# Designing a minibinder for SsrA-binding protein

An arginine projects from a helix of SsrA-binding protein, a turn away from two phenylalanines. Our 67-residue minibinder faces this mix of charge and oily surface.

Target: MAEATAERVIATNRKAFFNYHVLERAEAGVALLGSEVKSIREGGLNFRDSFVEFRGGELYLVGCRIGPYSHGNIQNHAEERDRKLLLHKREILKLGGRATEKGLTIVPLRAYFRNGRVKLEIGLARGKQAHDKREALRRKDIERETRQAVKDRRG

Starting binder: GEEEELENMSPEQFLEFIMQMYILSEEQVYRFMRKLGIKDIKELKRAFFGDEPWFEEAMEEFLKEQQ

Folding the sequences together gives this model.
């Protein structure tokens, strides 16, 4: 019976979907230490402000925290070490090339187990807040100027 | 905090957030809401941030139906 194990979600990076427009997505494996896999099974993964960096022809998950494993000799997995992502070379080059474009970055979107292995969905993304933030500030400035103009007419 | 900032999204911001997170059209989100008896986006947001397993289970089932 060779049925794929259902995905079991480990974590979703909600901030990514709040802060970015996701343009493209890809699934990657993650080069993990045994202690890190055990920690993840205990809920030790936290995306924090992590991102994916293209360097040396590879993609790396940077700034993601995996806490220590509570039941082992937890000596040497640095909690926020860079972790190499495992995906086809064609995908690495495509995403890495796109990440050099202005305003684009690669961010982790969610992590899950599939077939007993940790998988990471990553997304090529563009920041939302520059657009929405400028519009909101502009509207507030207009409202302030309007109030001031009325005050000046009375004065 | 960070979670409070996400919960303070306007209904419009939250709709786009959900559409992006689950890769759904606006129509599909409203269809999901009708299936669950959720009346408006504010209620959907409360359900989402309520951290209850039934929301994720319902969404997973709904997503299968969209294939």
């Amino acid at each position: 019976m060779a049925e794929a194990t259902a995905e079991r979600v480990i974590a979703t990076n909600r901030k990514a979907f709040f802060n970015y427009h996701v343009l493209e997505r890809a699934e990657a494996g993650v080069a993990l230490l045994g202690s890190e896999v055990k920690s993840i099974r205990e809920g030790g993964l936290n995306f924090r402000d992590s991102f994916v960096e293209f360097r040396g022809g590879e993609l790396y998950l940077v700034g993601c925290r995996i806490g220590p494993y509570s039941h082992g000799n937890i000596q040497n997995h640095a909690e926020e070490r860079d972790r190499k992502l495992l995906l086809h070379k064609r995908e690495i080059l495509k995403l890495g090339g796109r990440a050099t474009e202005k305003g684009l970055t690669i961010v982790p979107l969610r992590a899950y187990f599939r077939n007993g292995r940790v998988k990471l969905e990553i997304g090529l993304a563009r920041g939302k807040q520059a657009h929405d933030k400028r519009e909101a500030l502009r509207r507030k400035d207009i409202e302030r100027e309007t109030r001031q103009a009325v005050k000046d007419r009375r004065g | 905090g960070e979670e409070e900032e996400l919960e303070n999204m306007s209904p419009e911001q939250f709709l786009e957030f959900i559409m992006q997170m689950y890769i759904l059209s606006e129509e599909q989100v409203y269809r999901f809401m009708r299936k669950l008896g959720i009346k408006d986006i504010k209620e959907l947001k409360r359900a989402f941030f309520g951290d209850e397993p039934w929301f994720e289970e319902a969404m997973e089932e709904f997503l299968k139906e969209q294939q």

Every structure and effect on binding here is a computational prediction, not a measurement.

Initially, binder Leu6, Phe17, Met21 and Phe48 surround that arginine, target Arg14, while the binder's first helix covers target Phe18. Each mutant is built on the parent sequence, the best design so far. Residues belong to the binder unless marked as the target's.

## 1. Leu6 to Met, Ile23 to Glu

Leu6 touches target Arg14 and Phe18; loop residue Ile23 touches target Arg25. Do these edits help, hurt or do nothing?

Prediction: They help greatly, and both carry forward.

Met6 additionally reaches target Lys15, and the binder shifts. Glu23 forms a salt bridge with target Arg25, plausibly outweighing repulsion from target Glu121.

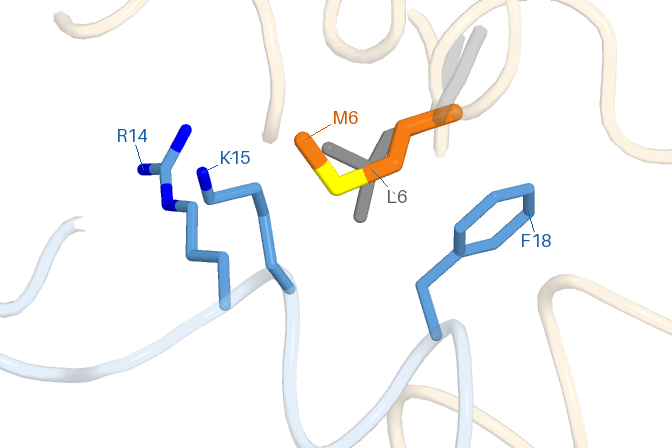
Leu6 (gray) to Met (orange), with target Arg14, Lys15 and Phe18 (blue). These views use one predicted model apiece and draw its polar contacts as dashes; the discussion ignores those that don't recur across predictions.

## 2. Gln20 to Asn, Glu23 to Met, Glu56 to Met

Gln20 contacts target Phe17, Val22 and Arg25, Glu23 pairs with target Arg25, and Glu56 grazes target Arg14. How does this mutant compare?

Prediction: It probably falls far below the parent sequence.

Asn20 retains only a backbone hydrogen bond to target Arg25. Neutral Met23 loses the salt bridge, one likely cost.

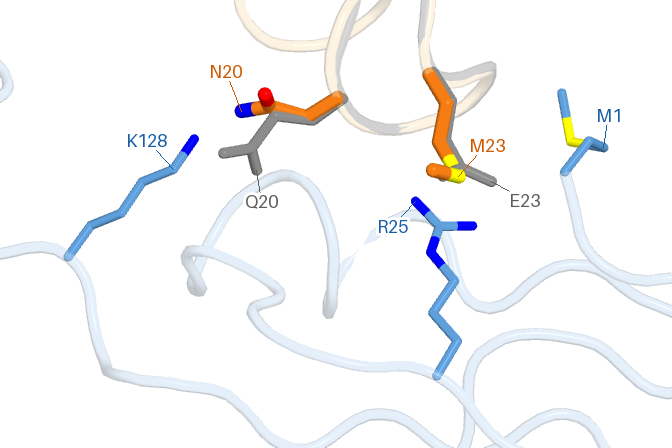
Gln20 to Asn and Glu23 to Met, with target Arg25.

## 3. Glu2 to Leu, Phe17 to Tyr

Glu2 contacts target Lys15, Phe18 and Asn19; binder Phe17 meets target Arg14, Phe17 and Phe18. Do these edits hurt?

Prediction: No, they help, and join the parent sequence.

Leu2 gives up a salt bridge to target Lys15 but removes a negative charge near target Asp49. Tyr17 hydrogen-bonds to target Arg14's backbone. In the adjusted pose, that arginine bonds to Phe48's backbone and pairs with Glu52 instead of Asp51. Either edit could explain the gain.

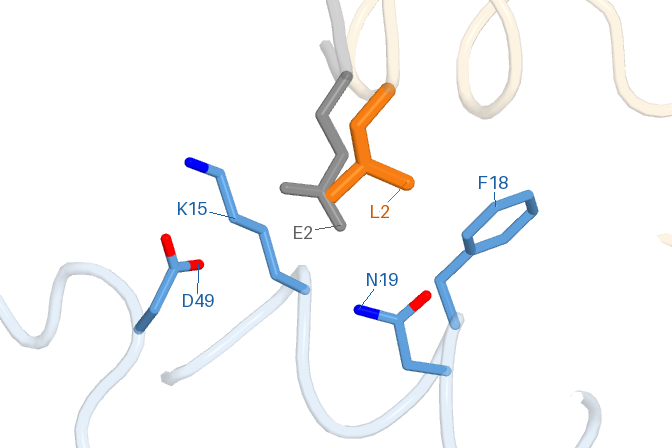
Glu2 to Leu, with target Lys15, Phe18, Asn19 and Asp49.

## 4. Met21 to Leu, Glu56 to Phe

Second-helix Met21 lies against target Thr12, Arg14 and Phe17. Fifth-helix Glu56 now hydrogen-bonds to target Thr12 and pairs with target Arg14. How does this mutant bind?

Prediction: Much more weakly than the parent sequence.

No reliable placement emerges. Branched leucine may fit poorly, and phenylalanine cannot replace glutamate's polar bonds.

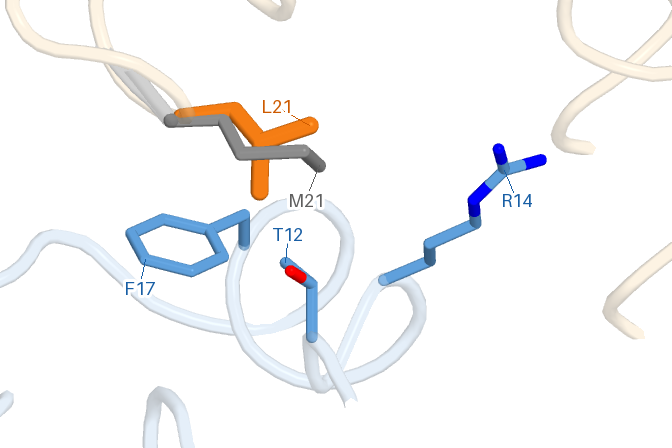
Met21 to Leu, overlaid on the parent pose with target Thr12, Arg14 and Phe17.

## 5. Gln20 to Asp, Phe48 to Tyr

Gln20 contacts target Phe17 and Arg25; fourth-helix Phe48 offers its backbone to target Arg14. Are these edits harmful or helpful?

Prediction: Very harmful.

Tyr48 hydrogen-bonds to target Arg14, but no longer through its backbone, and Tyr17 and Glu56 lose hydrogen bonds. The added hydroxyl may disturb this network.

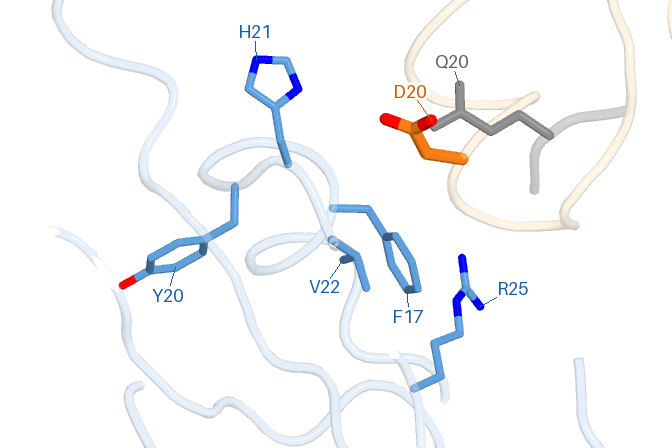
Gln20 to Asp, with target Phe17, Val22 and Arg25.

## 6. Leu2 to Tyr, Gln20 to Asn

Leu2 covers target Lys15 and Phe18; Gln20 leans on target Phe17. Are these edits worth keeping?

Prediction: No, binding declines.

Tyr2 adds target Asn19, but Asn20 leaves target Phe17 and Met6 loses target Arg14 and Lys15. The bulkier ring may displace the first helix.

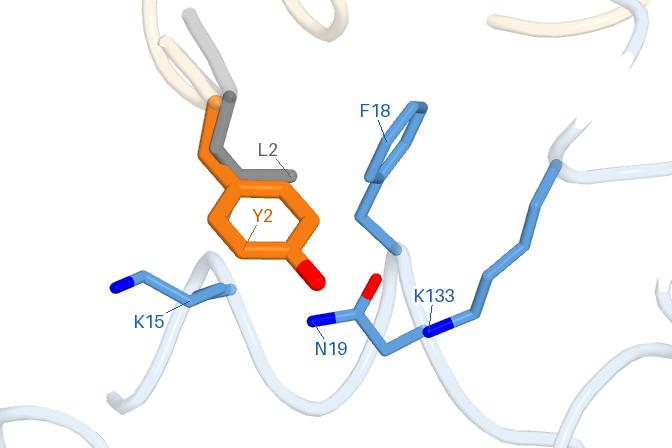
Leu2 to Tyr, with target Lys15, Phe18 and Asn19.

## 7. Glu52 to Met, Glu56 to Asn

Both glutamates form salt bridges with target Arg14. Does replacing them help, hurt or do nothing?

Prediction: It hurts.

Met52 still rests against the arginine and Asn56 skims it, but both bridges disappear, suggesting that charge matters here.

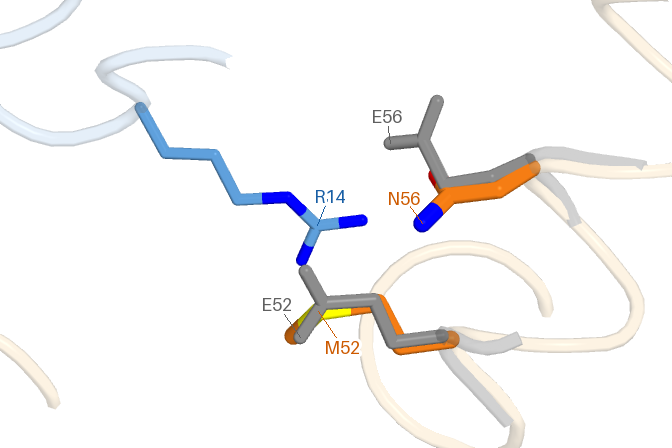
Glu52 to Met and Glu56 to Asn, with target Arg14.

## 8. Tyr17 to Asp, Met21 to Val, Glu23 to Trp

Tyr17 and Met21 both contact target Arg14 and Phe17; Glu23 pairs with target Arg25. How does this mutant measure up?

Prediction: It probably underperforms the parent sequence by far.

Its position is uncertain. Smaller residues at 17 and 21 likely strip away hydrophobic contact, while tryptophan cannot form a salt bridge.

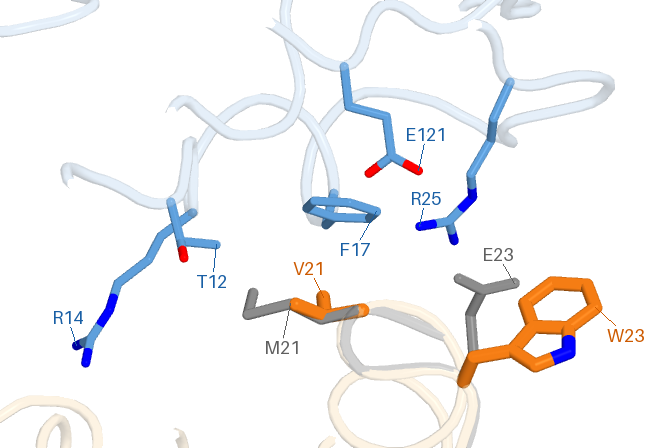
Met21 to Val and Glu23 to Trp, overlaid on the parent pose with target Arg14, Phe17 and Arg25.

## 9. Glu52 to Arg, Glu56 to Ile

These acids both engage target Arg14. Do the edits hurt binding?

Prediction: Yes, severely.

The complex is not reliably modelled. Removing both acids and adding a positive charge could turn attraction into repulsion.

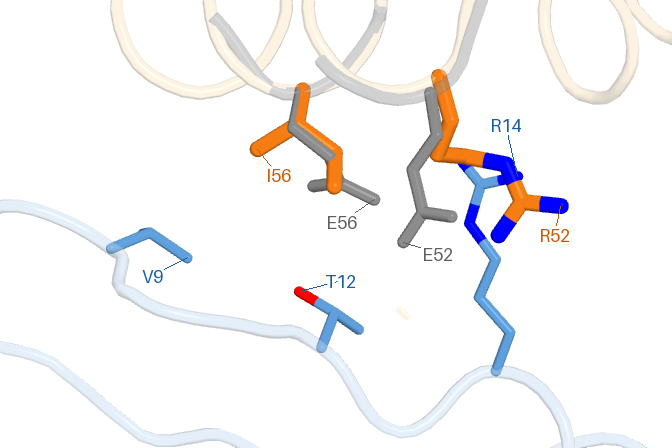
Glu52 to Arg and Glu56 to Ile, overlaid on the parent pose with target Thr12 and Arg14.

## 10. Met9 to Thr, Phe55 to Lys

Loop residue Met9 touches target Phe18; Phe55 brushes target Arg14. How does this mutant bind?

Prediction: Far more weakly than the parent sequence.

New contacts cannot be trusted. Threonine may fall short of the target's ring, and losing Phe55 could loosen the binder's own packing.

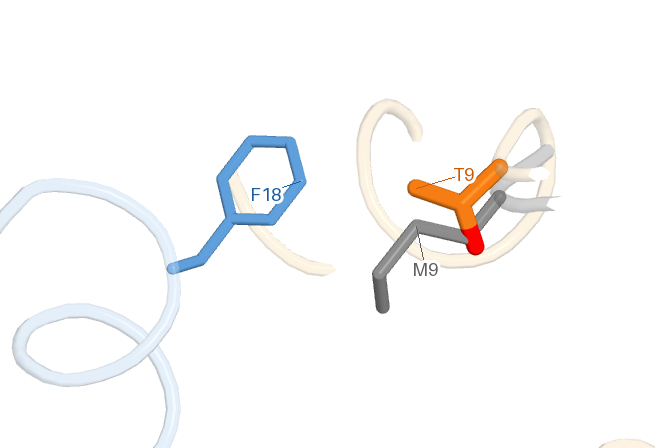
Met9 to Thr, overlaid on the parent pose with target Phe18.

## 11. Phe48 to Ile, Glu56 to Met, Glu60 to Lys

Phe48 and Glu56 hold target Arg14; Glu60 touches target Arg8 and hydrogen-bonds to target Val9's backbone. Harmful or helpful?

Prediction: Strongly harmful.

No dependable arrangement appears. The fifth helix loses two acids and gains a lysine, probably a poor match for the target's arginines.

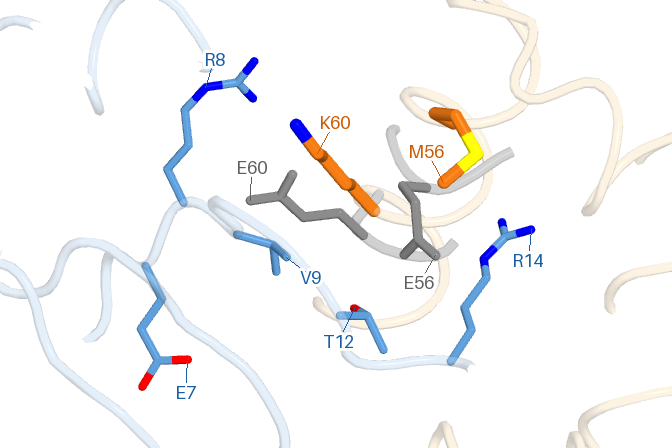
Glu56 to Met and Glu60 to Lys, overlaid on the parent pose with target Arg8, Val9 and Arg14.

## 12. Phe55 to Leu, Glu60 to Phe

Phe55 lightly contacts target Arg14, and Glu60 bonds to target Val9. Is this pair worth adopting?

Prediction: No, binding drops.

Phe60 touches target Glu3, Ala6 and Val9 without that hydrogen bond, Leu55 makes no lasting contact, and Glu52 loses its salt bridge. New hydrogen bonds from Gln20 and Met21 apparently cannot compensate.

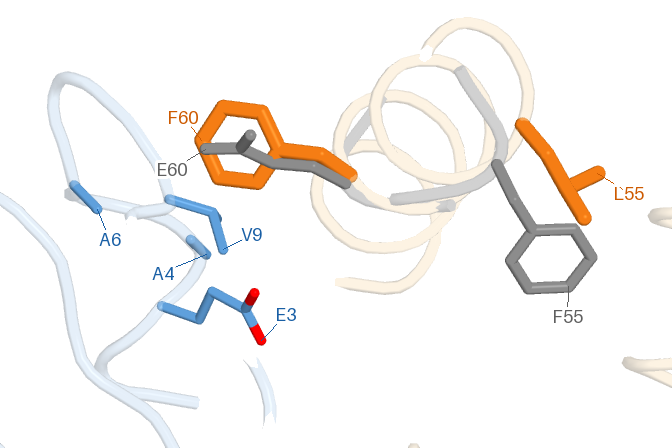
Phe55 to Leu and Glu60 to Phe, with target Glu3, Ala6 and Val9.

## 13. Phe49 to Gln, Phe55 to Glu

Both rings only skim target Arg14. Do polar replacements help, hurt or do nothing?

Prediction: They hurt badly.

The binder has no convincing placement. Such faint contacts do not explain this; the rings may instead support its fold.

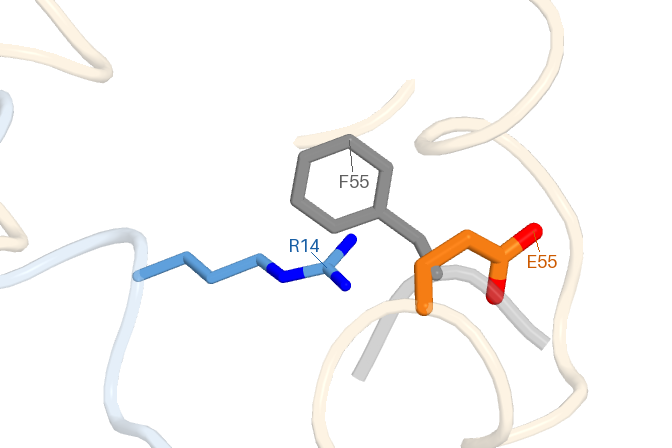
Phe55 to Glu, with target Arg14.

## 14. Gln20 to Asn, Gly50 to Ala, Glu56 to Asp

Gln20 touches target Phe17, Gly50 has no regular target partner, and Glu56 bonds to target Thr12 and Arg14. How does this mutant compare?

Prediction: It probably trails the parent sequence by a wide margin.

Asn20 loses the ring contact, and target Arg14 switches from Glu52 to Asp51. Asp56 keeps its charge but loses both bonds, suggesting that reach matters too.

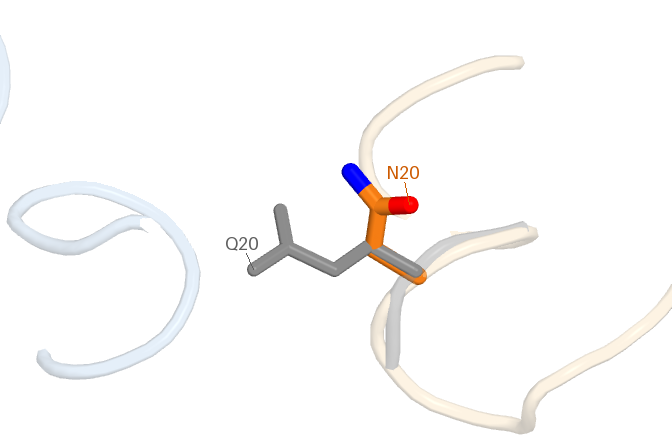
Gln20 to Asn, with the old binder overlaid on the new pose.

## 15. Gln20 to Ala, Arg46 to Lys, Leu63 to Lys

Only Gln20 consistently contacts the target, at its Phe17 and Arg25. Do these edits hurt?

Prediction: No, they help, and all three enter the parent sequence.

Ala20 keeps just the backbone bond to target Arg25, and neither lysine engages the target. Contacts do not explain the gain, though alanine suits a helix better than asparagine or aspartate does.

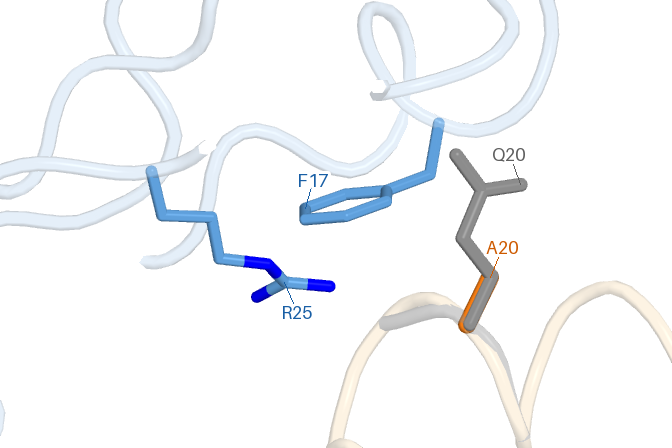
Gln20 to Ala, with target Phe17 and Arg25.

## 16. Glu16 to Lys, Lys35 to Phe, Glu56 to Asp

Glu16 grazes target Lys140, Lys35 lies off the interface, and Glu56 links target Thr12 and Arg14. How does this mutant bind?

Prediction: Much more weakly than the parent sequence.

Its docking is unresolved. Aspartate may again be too short, and Lys16 could repel target Lys140.

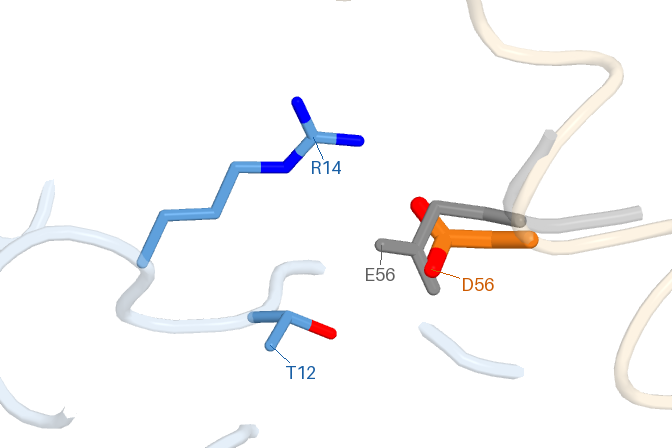
Glu56 to Asp, overlaid on the parent pose with target Thr12 and Arg14.

## 17. Leu2 to Tyr, Glu56 to Asn

Leu2 meets target Lys15 and Phe18; Glu56 bonds to target Thr12 and Arg14. Is this combination harmful or helpful?

Prediction: Harmful.

Tyr2 reaches target Asn19, but Asn56 makes neither bond and Glu60 loses its hydrogen bond. Those losses probably outweigh the added contact.

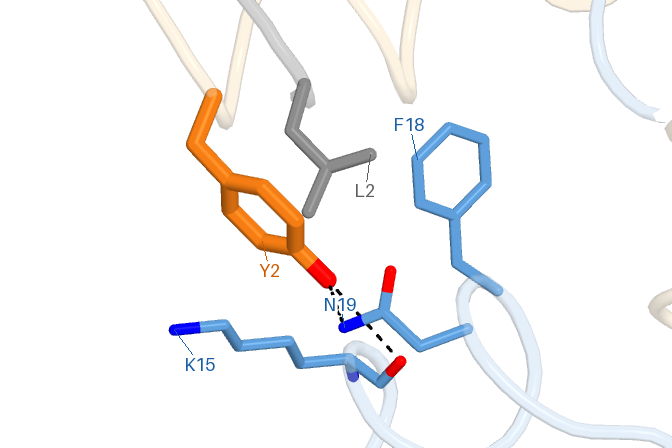
Leu2 to Tyr, with target Lys15, Phe18 and Asn19.

## 18. Tyr17 to Met, Phe48 to Tyr

Tyr17 and Phe48's backbone both hydrogen-bond to target Arg14. Are these edits worth keeping?

Prediction: No, binding declines sharply.

Met17 still touches target Phe17 and Phe18 but loses the hydrogen bond. Tyr48 bonds to the arginine while Glu56 lets go, suggesting a disrupted network again.

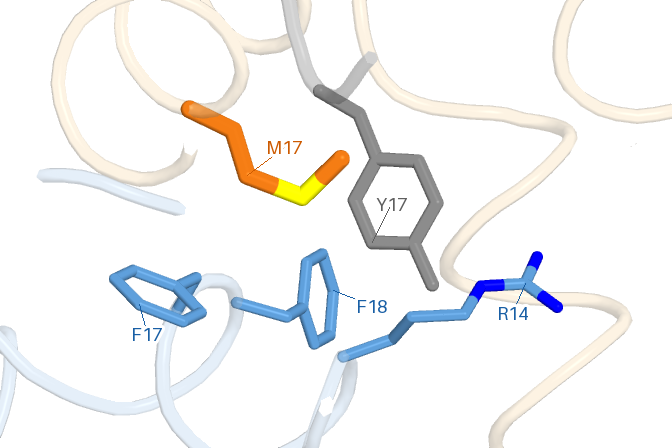
Tyr17 to Met, with target Arg14, Phe17 and Phe18.

## What this target wants

The best design is mutant 15, which includes the edits of mutants 1 and 3 and is predicted to bind far better than the start.

Final binder: GLEEEMENMSPEQFLEYIMAMYELSEEQVYRFMRKLGIKDIKELKKAFFGDEPWFEEAMEEFKKEQQ

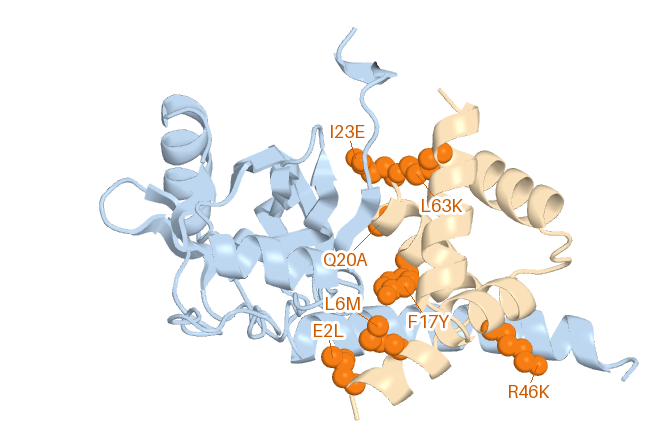
The final complex, with the target pale blue, the binder pale orange and changed side chains as orange spheres.

The predictions favor surrounding target Arg14 with glutamates at 52 and 56, tyrosine at 17, methionine at 21 and phenylalanine at 48. They favor hydrophobic Leu2, Met6 and Met9 over target Phe18, Glu23 opposite target Arg25, and Glu60 reaching target Val9's backbone. Position 20 bonds through its backbone, so alanine suffices.

Because edits always came in groups, these individual preferences remain inferences. The predictions argue against shortening or neutralizing Glu56, placing positive charge near the target's arginines, using tyrosine at 2 or 48 or asparagine or aspartate at 20, and replacing Phe49 or Phe55.